# Side-chain variants of a minibinder against ribonuclease VapC

The target was VapC, a bacterial ribonuclease that serves as the toxin in VapBC toxin–antitoxin systems. The site was a mostly helical surface, where leucines and isoleucines lay among charged side chains, leading into a short loop and strand. The binder was a 92-residue miniprotein. All structures and effects on binding described here were computed, and none was measured.

Target sequence: MYLLDTNICIYAIKKKPIFVLEQIKEKSKLGIYISTLTIAELEYGIENSSKIEENRIALLKYLSLFNILPFDDKDAIPYGKLKSKLRKEGRIIGPIDMLLAAQALSKDLVFVTNNTKEFERIEDLRLENWIE

Starting binder sequence: EIRLNVPPGADKAKVLDFALRARAYLKNFPYMFSRFIWVMEHELKVAGKNGGGLSDDFQFFLDNFFKRNGMDEKLKKEILAFFLAEAKAKAQ

Modelled complex:
Amino acid sequence: MYLLDTNICIYAIKKKPIFVLEQIKEKSKLGIYISTLTIAELEYGIENSSKIEENRIALLKYLSLFNILPFDDKDAIPYGKLKSKLRKEGRIIGPIDMLLAAQALSKDLVFVTNNTKEFERIEDLRLENWIE
Amino acid sequence: EIRLNVPPGADKAKVLDFALRARAYLKNFPYMFSRFIWVMEHELKVAGKNGGGLSDDFQFFLDNFFKRNGMDEKLKKEILAFFLAEAKAKAQ
């Protein structure tokens, strides 16, 4: 089962590159999750866009295909452990990316990102890159 | 309380009925409930602009949305029939 980061969702909505769409089609039977945190970022992007209604329909069609994953109380403990470990190692990742990684660890999901170098040092985090 | 933003002359009571019937399936997903309402409001706004038919986006959304959330197929059929009738009326 998979959790997509925000950039992967953007690529999929824009239907480029085609490899992202092929992975979604192949992996959809195994379960694909979109975080409510990612939805919040995408909603912000829509409000800043020149074509709000067109982009909202595109988002909603995209979201109708997947499971929505709220950030909940189960994610809080893995988040605290992850954040503390990364700060002790002197590594800082974006706050949304850190929350998404915590969800993936908490729910035992494969984290899908095009920035695997940022996440590869996180212990027990399973990674895939559907861009390259 | 459900607030609907529908065009003047639209059958607001019918759209409210659809929203209330969908709410039980979506009680743990308030974002998707809000977006379901928005999609219905949008389809009313564009009614008649697709040659008396439903927009492809609306039908795609409803088919997947109902499947994903285990929603009643009778409700889906009633929604599609209502919006199709609205589209046909506005196209004339």
């Amino acid at each position: 089962m998979y959790l997509l980061d925000t950039n992967i969702c953007i690529y999929a909505i824009k239907k480029k590159p085609i490899f992202v769409l092929e992975q979604i089609k192949e992996k959809s039977k195994l379960g694909i999750y979109i975080s409510t945190l990612t939805i919040a970022e995408l909603e912000y992007g829509i409000e800043n866009s020149s074509k709000i209604e067109e982009n909202r329909i595109a988002l909603l069609k995209y979201l109708s295909l997947f499971n929505i994953l709220p950030f909940d109380d189960k994610d809080a403990i893995p988040y605290g452990k992850l954040k503390s470990k990364l700060r002790k190692e002197g590594r800082i990742i974006g706050p949304i990316d850190m929350l998404l990684a915590a969800q993936a660890l908490s729910k035992d999901l494969v984290f899908v990102t095009n920035n695997t170098k940022e996440f590869e040092r996180i212990e027990d985090l399973r990674l895939e890159n559907w861009i390259e | 309380e459900i607030r609907l933003n529908v065009p003047p002359g639209a059958d607001k009571a019918k759209v409210l009925d659809f929203a209330l019937r969908a709410r039980a399936y979506l009680k743990n997903f308030p974002y998707m409930f809000s977006r379901f309402i928005w999609v219905m409001e949008h389809e009313l706004k564009v009614a008649g602009k697709n040659g008396g038919g439903l927009s492809d986006d609306f039908q795609f959304f409803l088919d997947n949305f109902f499947k994903r959330n285990g929603m009643d197929e009778k409700l889906k059929k009633e929604i599609l029939a209502f919006f199709l009738a609205e589209a046909k009326a506005k196209a004339q």

The binder's second helix faced target Ile39, Glu43 and the stretch from Glu53 to Leu63, while its third helix ran from target Ile57 toward Asn67. Each variant was compared with its parent, the best design up to that point.

## Phe61Asn

Binder Phe61, on the third helix, rested against target Leu60 and Ser64. Replacing it with asparagine was predicted to be severely damaging. The variant could not be placed reliably on the target, so its contacts were unknown, but a small polar amide probably made a poor substitute for a ring covering a leucine.

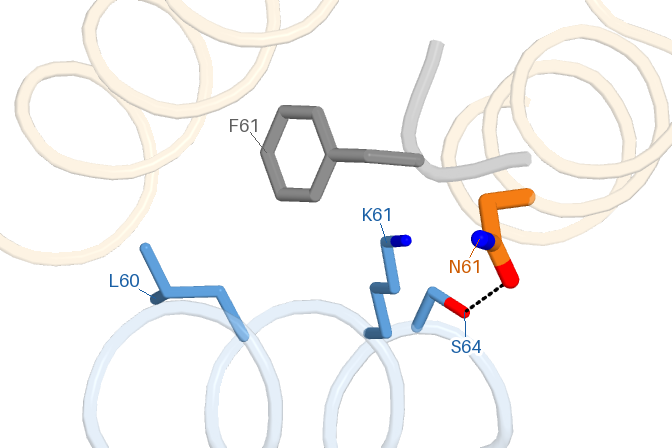
Phe61Asn, with the old side chain in gray, the new one in orange, and target Leu60, Lys61 and Ser64 in blue. Throughout, dashed lines are the polar contacts of just the one model drawn; the text counts only contacts that most of the models share.

## Phe60Tyr

The neighbouring binder residue, Phe60, lay against target Lys61 and Leu65. Tyrosine here was predicted to weaken binding greatly. Again no dependable binding geometry emerged. The only addition was a hydroxyl, which may have lacked either room or a hydrogen-bonding partner.

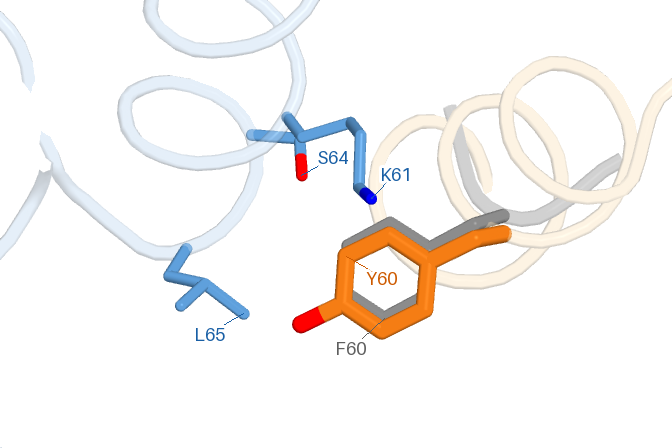
Phe60Tyr beside target Lys61, Ser64 and Leu65.

## Arg35Phe

On the binder's second helix, Arg35 formed a salt bridge with target Glu43 and touched Leu60, while sitting near the like charge of target Arg56. With phenylalanine in its place, the modelled interface deteriorated. The arrangement of the complex was uncertain, though losing the salt bridge plausibly cost more than any relief from repulsion gave back.

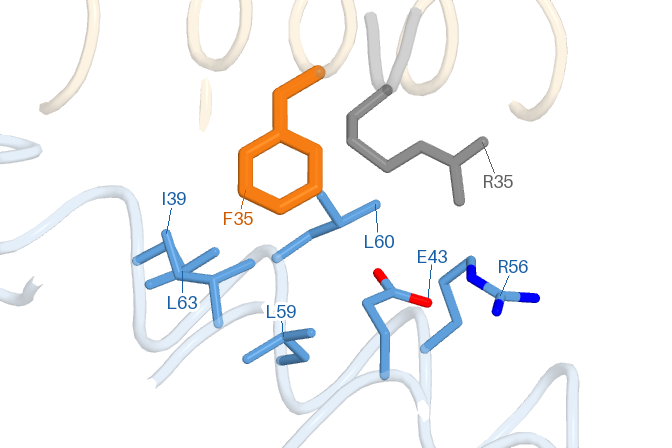
Arg35Phe among target Ile39, Glu43, Arg56, Leu59, Leu60 and Leu63.

## Val39Met

Binder Val39, also on the second helix, only grazed target Leu60. Mutation to methionine improved the modelled interface markedly. The new side chain packed against Leu60, suggesting that its length and flexibility let it cover hydrophobic surface that valine could hardly reach. Val39Met was carried forward.

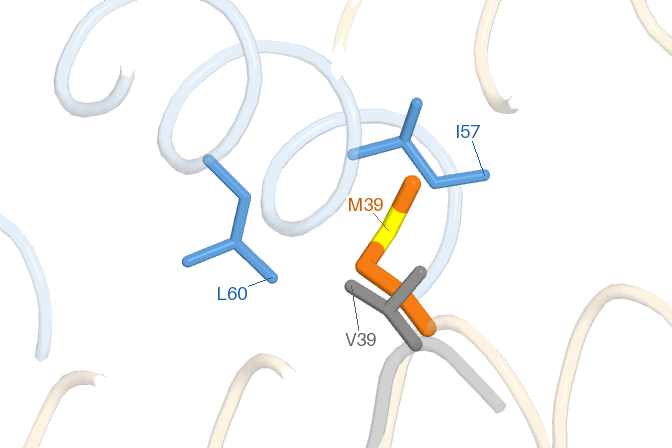
Val39Met with target Ile57 and Leu60.

## Arg35Tyr

In the new parent, binder Arg35 still paired with target Glu43 and leaned on both Arg56 and Leu60. Exchanging it for tyrosine was predicted to be damaging.

Tyr35 hydrogen-bonded to target Glu43 and contacted Ile39, Leu60 and Leu63. Binder Tyr31, however, lost its own hydrogen bond to Glu43 and its packing against Glu43 and Leu63, picking up target Ile68 instead. The two tyrosines seemed to compete for one patch and, as with phenylalanine, the charge pair was gone.

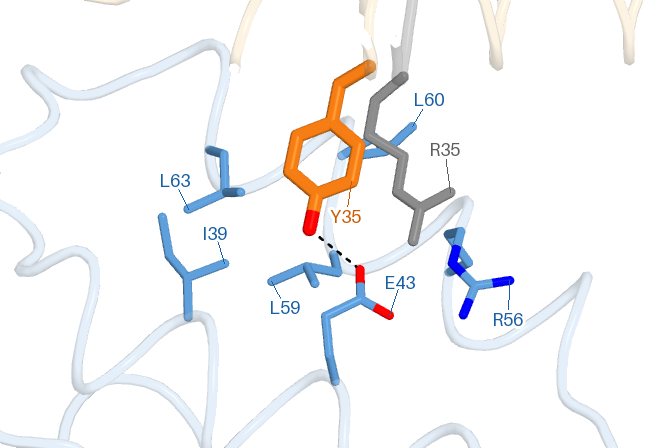
Arg35Tyr surrounded by target Ile39, Glu43, Arg56, Leu59, Leu60 and Leu63.

## Trp38Gln

Trp38 reached from the binder's second helix across target Glu53, Arg56, Ile57 and Leu60. When it became glutamine, the modelled interface deteriorated sharply. Gln38 merely brushed Arg56 and Ile57. Binder Met39 gained contact with target Ile57, and binder His42 hydrogen-bonded to target Glu53, but these apparently could not replace the broad face of the indole.

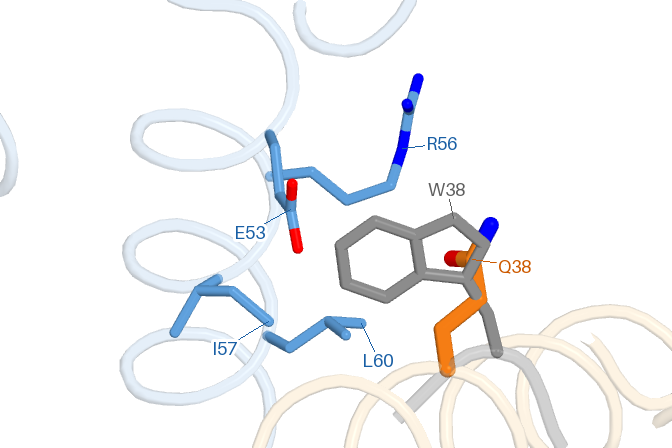
Trp38Gln opposite target Glu53, Arg56, Ile57 and Leu60.

## Tyr31Phe

Binder Tyr31, on the second helix, sat against target Ile39, Glu43 and Leu63 and donated a hydrogen bond to Glu43. Removing its hydroxyl by mutation to phenylalanine was predicted to weaken binding substantially. The ring still met Ile39 and Leu63 but no longer engaged Glu43, and binder Arg35 stopped packing against target Arg56. Such a large effect from one hydroxyl pointed to the hydrogen bond as an anchor.

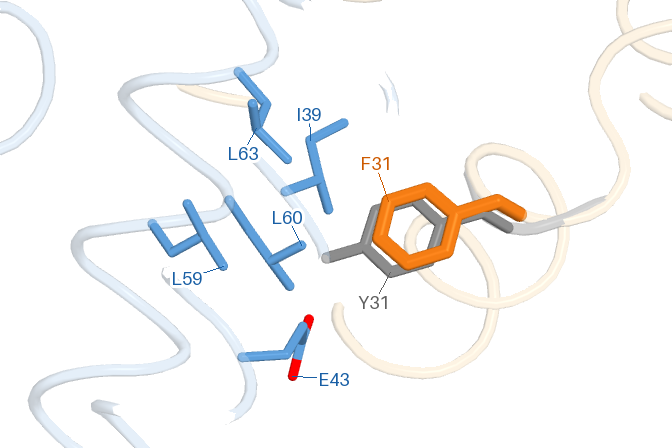
Tyr31Phe with target Ile39, Glu43, Leu59, Leu60 and Leu63.

## Asn69Tyr

Asn69, on the binder's third helix, had no consistent contact with the target. A tyrosine there was predicted to be advantageous. It made only glancing contact with target Ile68, too little to explain the gain. Asn69Tyr joined Val39Met in the parent.

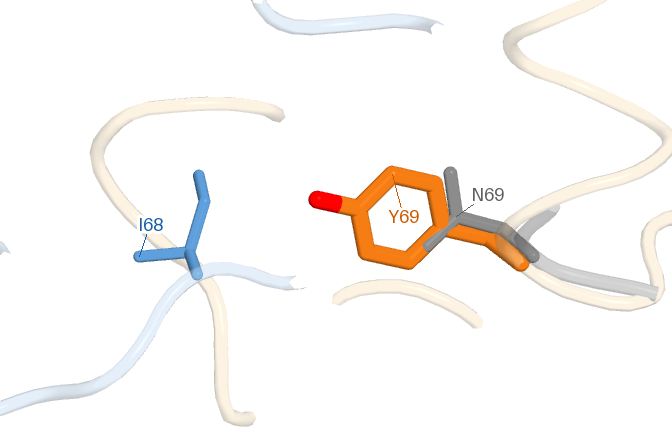
Asn69Tyr near target Ile68.

## Phe60Arg

This variant put arginine in place of binder Phe60, whose ring covered target Lys61 and Leu65. The prediction was for much weaker binding. Both packing contacts disappeared, and the new positive charge lay close to that of Lys61. Repulsion probably compounded the loss of the ring, outweighing a new contact between binder His42 and target Glu53.

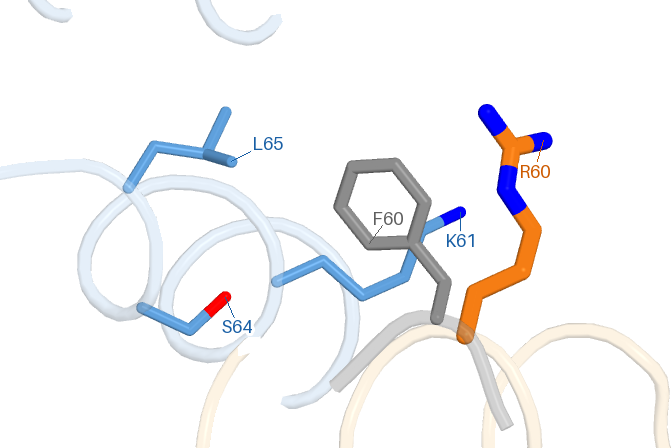
Phe60Arg next to target Lys61, Ser64 and Leu65.

## Arg68Met

Binder Arg68, on the third helix, hydrogen-bonded to target Asn67 and the backbone of Leu65, and rested on Phe66. Methionine was predicted to be tolerated, leaving binding about unchanged. It gave up the hydrogen bonds but packed against target Leu65 and Phe66, so nonpolar contact may have been a fair exchange for polar bonds at this end of the site. The parent kept its arginine.

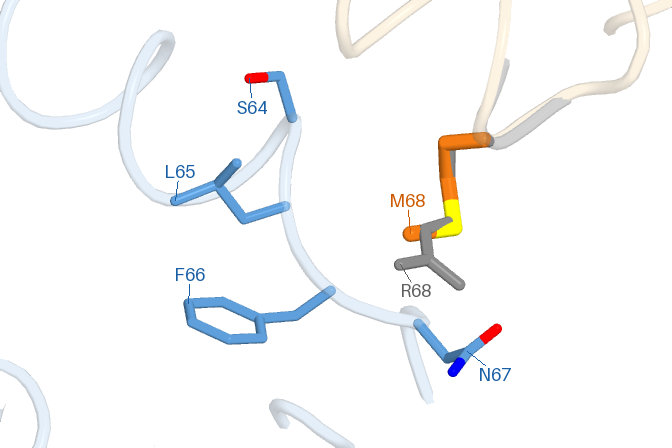
Arg68Met alongside target Ser64, Leu65, Phe66 and Asn67.

## Asp57Trp

From the binder's third helix, Asp57 touched target Ile57 and Lys61 and made a salt bridge with the lysine. Substituting tryptophan made the modelled interface deteriorate greatly. The indole touched the same residues but could not pair with the charge. Binder Trp38 also lost contact with target Glu53, as did binder His42 with target Ile57. The missing salt bridge was a likely cause, perhaps aggravated by the added bulk.

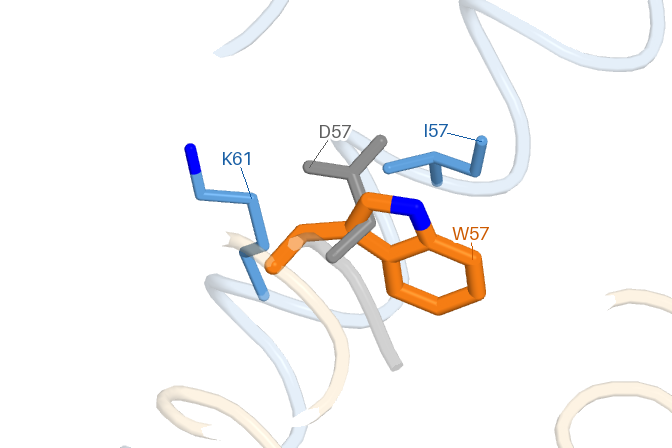
Asp57Trp facing target Ile57 and Lys61.

## Phe65Val

Binder Phe65, on the third helix, made only marginal contact with target Ser64. Changing it to valine was predicted to strengthen binding. Val65 packed against Ser64 and binder Tyr31 gained contact with target Leu60, although binder Asn64 lost touch with target Leu65. The smaller side chain may have allowed the helices to settle more snugly onto the site. Phe65Val was kept together with Val39Met and Asn69Tyr.

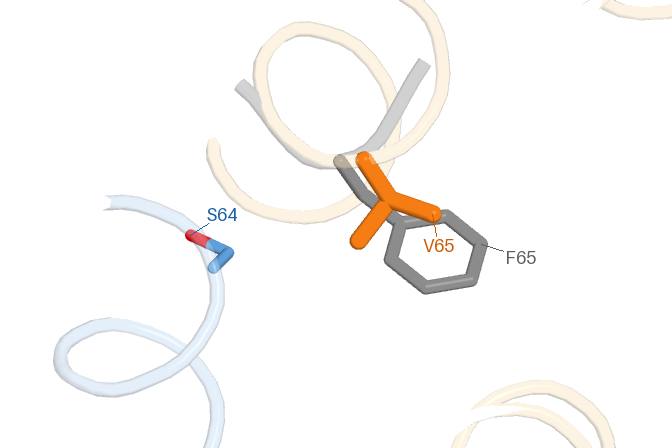
Phe65Val beside target Ser64.

## Trp38Tyr

In this parent, binder Trp38 still spanned target Glu53, Arg56, Ile57 and Leu60. Tyrosine at this position was predicted to be damaging.

The smaller ring held on to Arg56 and Leu60 only, and binder Arg35 lost its packing against target Arg56. Binder Met39 reached target Ile57, and binder His42 and Asn64 gained hydrogen bonds to target Glu53 and Ser64, respectively. Taken with the glutamine variant, this suggested that a single ring could do only part of the indole's job.

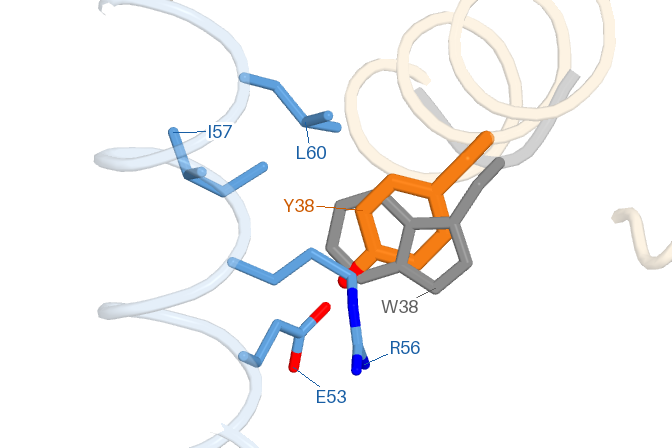
Trp38Tyr with target Glu53, Arg56, Ile57 and Leu60.

## Asp57Leu

Leucine replaced binder Asp57, the neighbour of target Ile57 and salt-bridge partner of Lys61. The mutation was predicted to be highly damaging.

Leu57 retained both packing contacts without the salt bridge. Binder Tyr31, Met32 and Arg35 lost packing against target Leu60, Leu63 and Arg56, respectively, while new hydrogen bonds linked binder His42 to target Glu53 and binder Arg68 to the backbone of target Ser64. Since hydrophobic residues of quite different size both fared badly, the negative charge was probably what mattered.

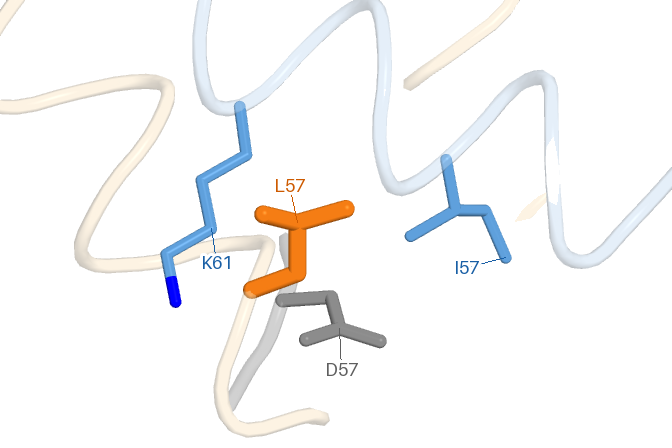
Asp57Leu opposite target Ile57 and Lys61.

## Tyr31Thr

Binder Tyr31 now contacted target Ile39, Leu60 and Leu63 as well as its hydrogen-bonding partner, Glu43. With threonine there, the modelled interface deteriorated severely.

Thr31 lost all these contacts and only skimmed target Ile68. Binder Arg35 shifted from target Arg56 toward Leu63, and binder Arg68 gained a hydrogen bond to the backbone of target Ser64. A hydroxyl was apparently of little use without the ring to carry it out to Glu43.

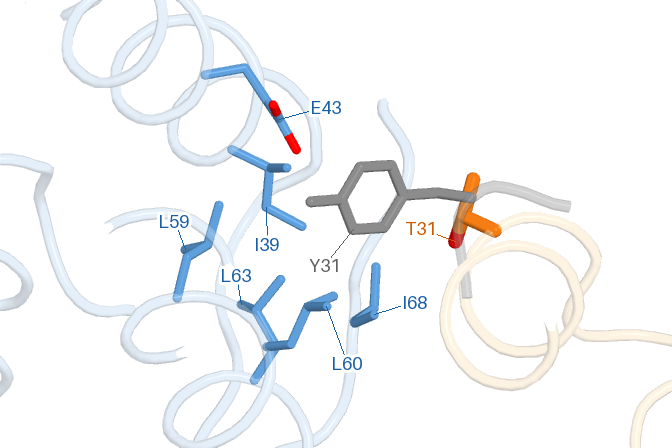
Tyr31Thr among target Ile39, Glu43, Leu59, Leu60, Leu63 and Ile68.

## Phe60Leu

Binder Phe60, still lying over target Lys61 and Leu65, was changed to leucine. This was predicted to weaken binding. The leucine scarcely reached Lys61 and no longer met Leu65. Binder Val65 lost its packing against target Ser64, which gained a hydrogen bond from binder Asn64. Leucine preserved the nonpolar character, perhaps explaining a milder penalty than with tyrosine or arginine, but seemed too short to fill the space.

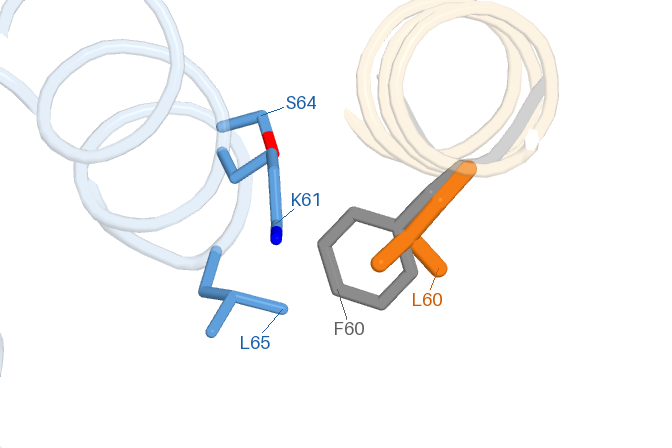
Phe60Leu near target Lys61, Ser64 and Leu65.

## Val39Met/Phe65Val/Asn69Tyr

The best design overall was Val39Met/Phe65Val/Asn69Tyr. Its interface was modelled with confidence, and it was predicted to bind much more strongly than the starting design.

Final binder sequence: EIRLNVPPGADKAKVLDFALRARAYLKNFPYMFSRFIWMMEHELKVAGKNGGGLSDDFQFFLDNVFKRYGMDEKLKKEILAFFLAEAKAKAQ

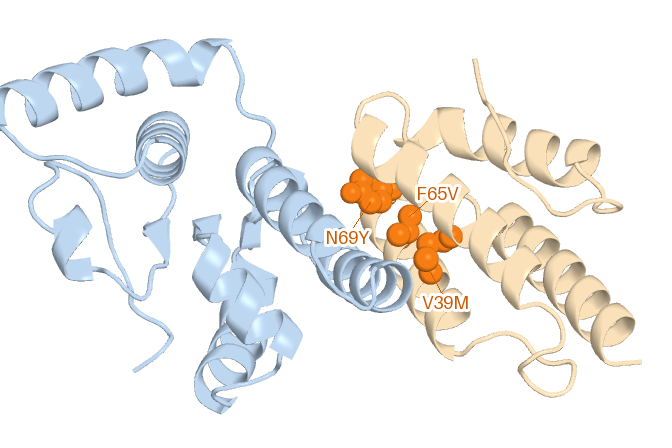
The whole final complex, with the target in pale blue, the binder in pale orange and the Val39Met/Phe65Val/Asn69Tyr side chains as orange spheres.

The predictions favored a binder that covered the hydrophobic surface around target Leu60 and paired with the charges on either side. On the binder's second helix, that meant tyrosine at 31 and arginine at 35, both engaging target Glu43, tryptophan at 38 to span target Glu53 to Leu60, and methionine at 39 to reach Leu60. On the third helix, it meant aspartate at 57 to pair with target Lys61, and phenylalanines at 60 and 61 to cover target Leu65 and Leu60, respectively.

Further along that helix, the models preferred valine to phenylalanine at 65 and, for unclear reasons, tyrosine to asparagine at 69, while position 68 accepted either arginine or methionine. They argued against trading the salt bridges at binder positions 35 and 57 for hydrophobic contact, removing the hydroxyl at 31, adding a hydroxyl or positive charge at 60, and shrinking the aromatic side chains at 31, 38, 60 or 61.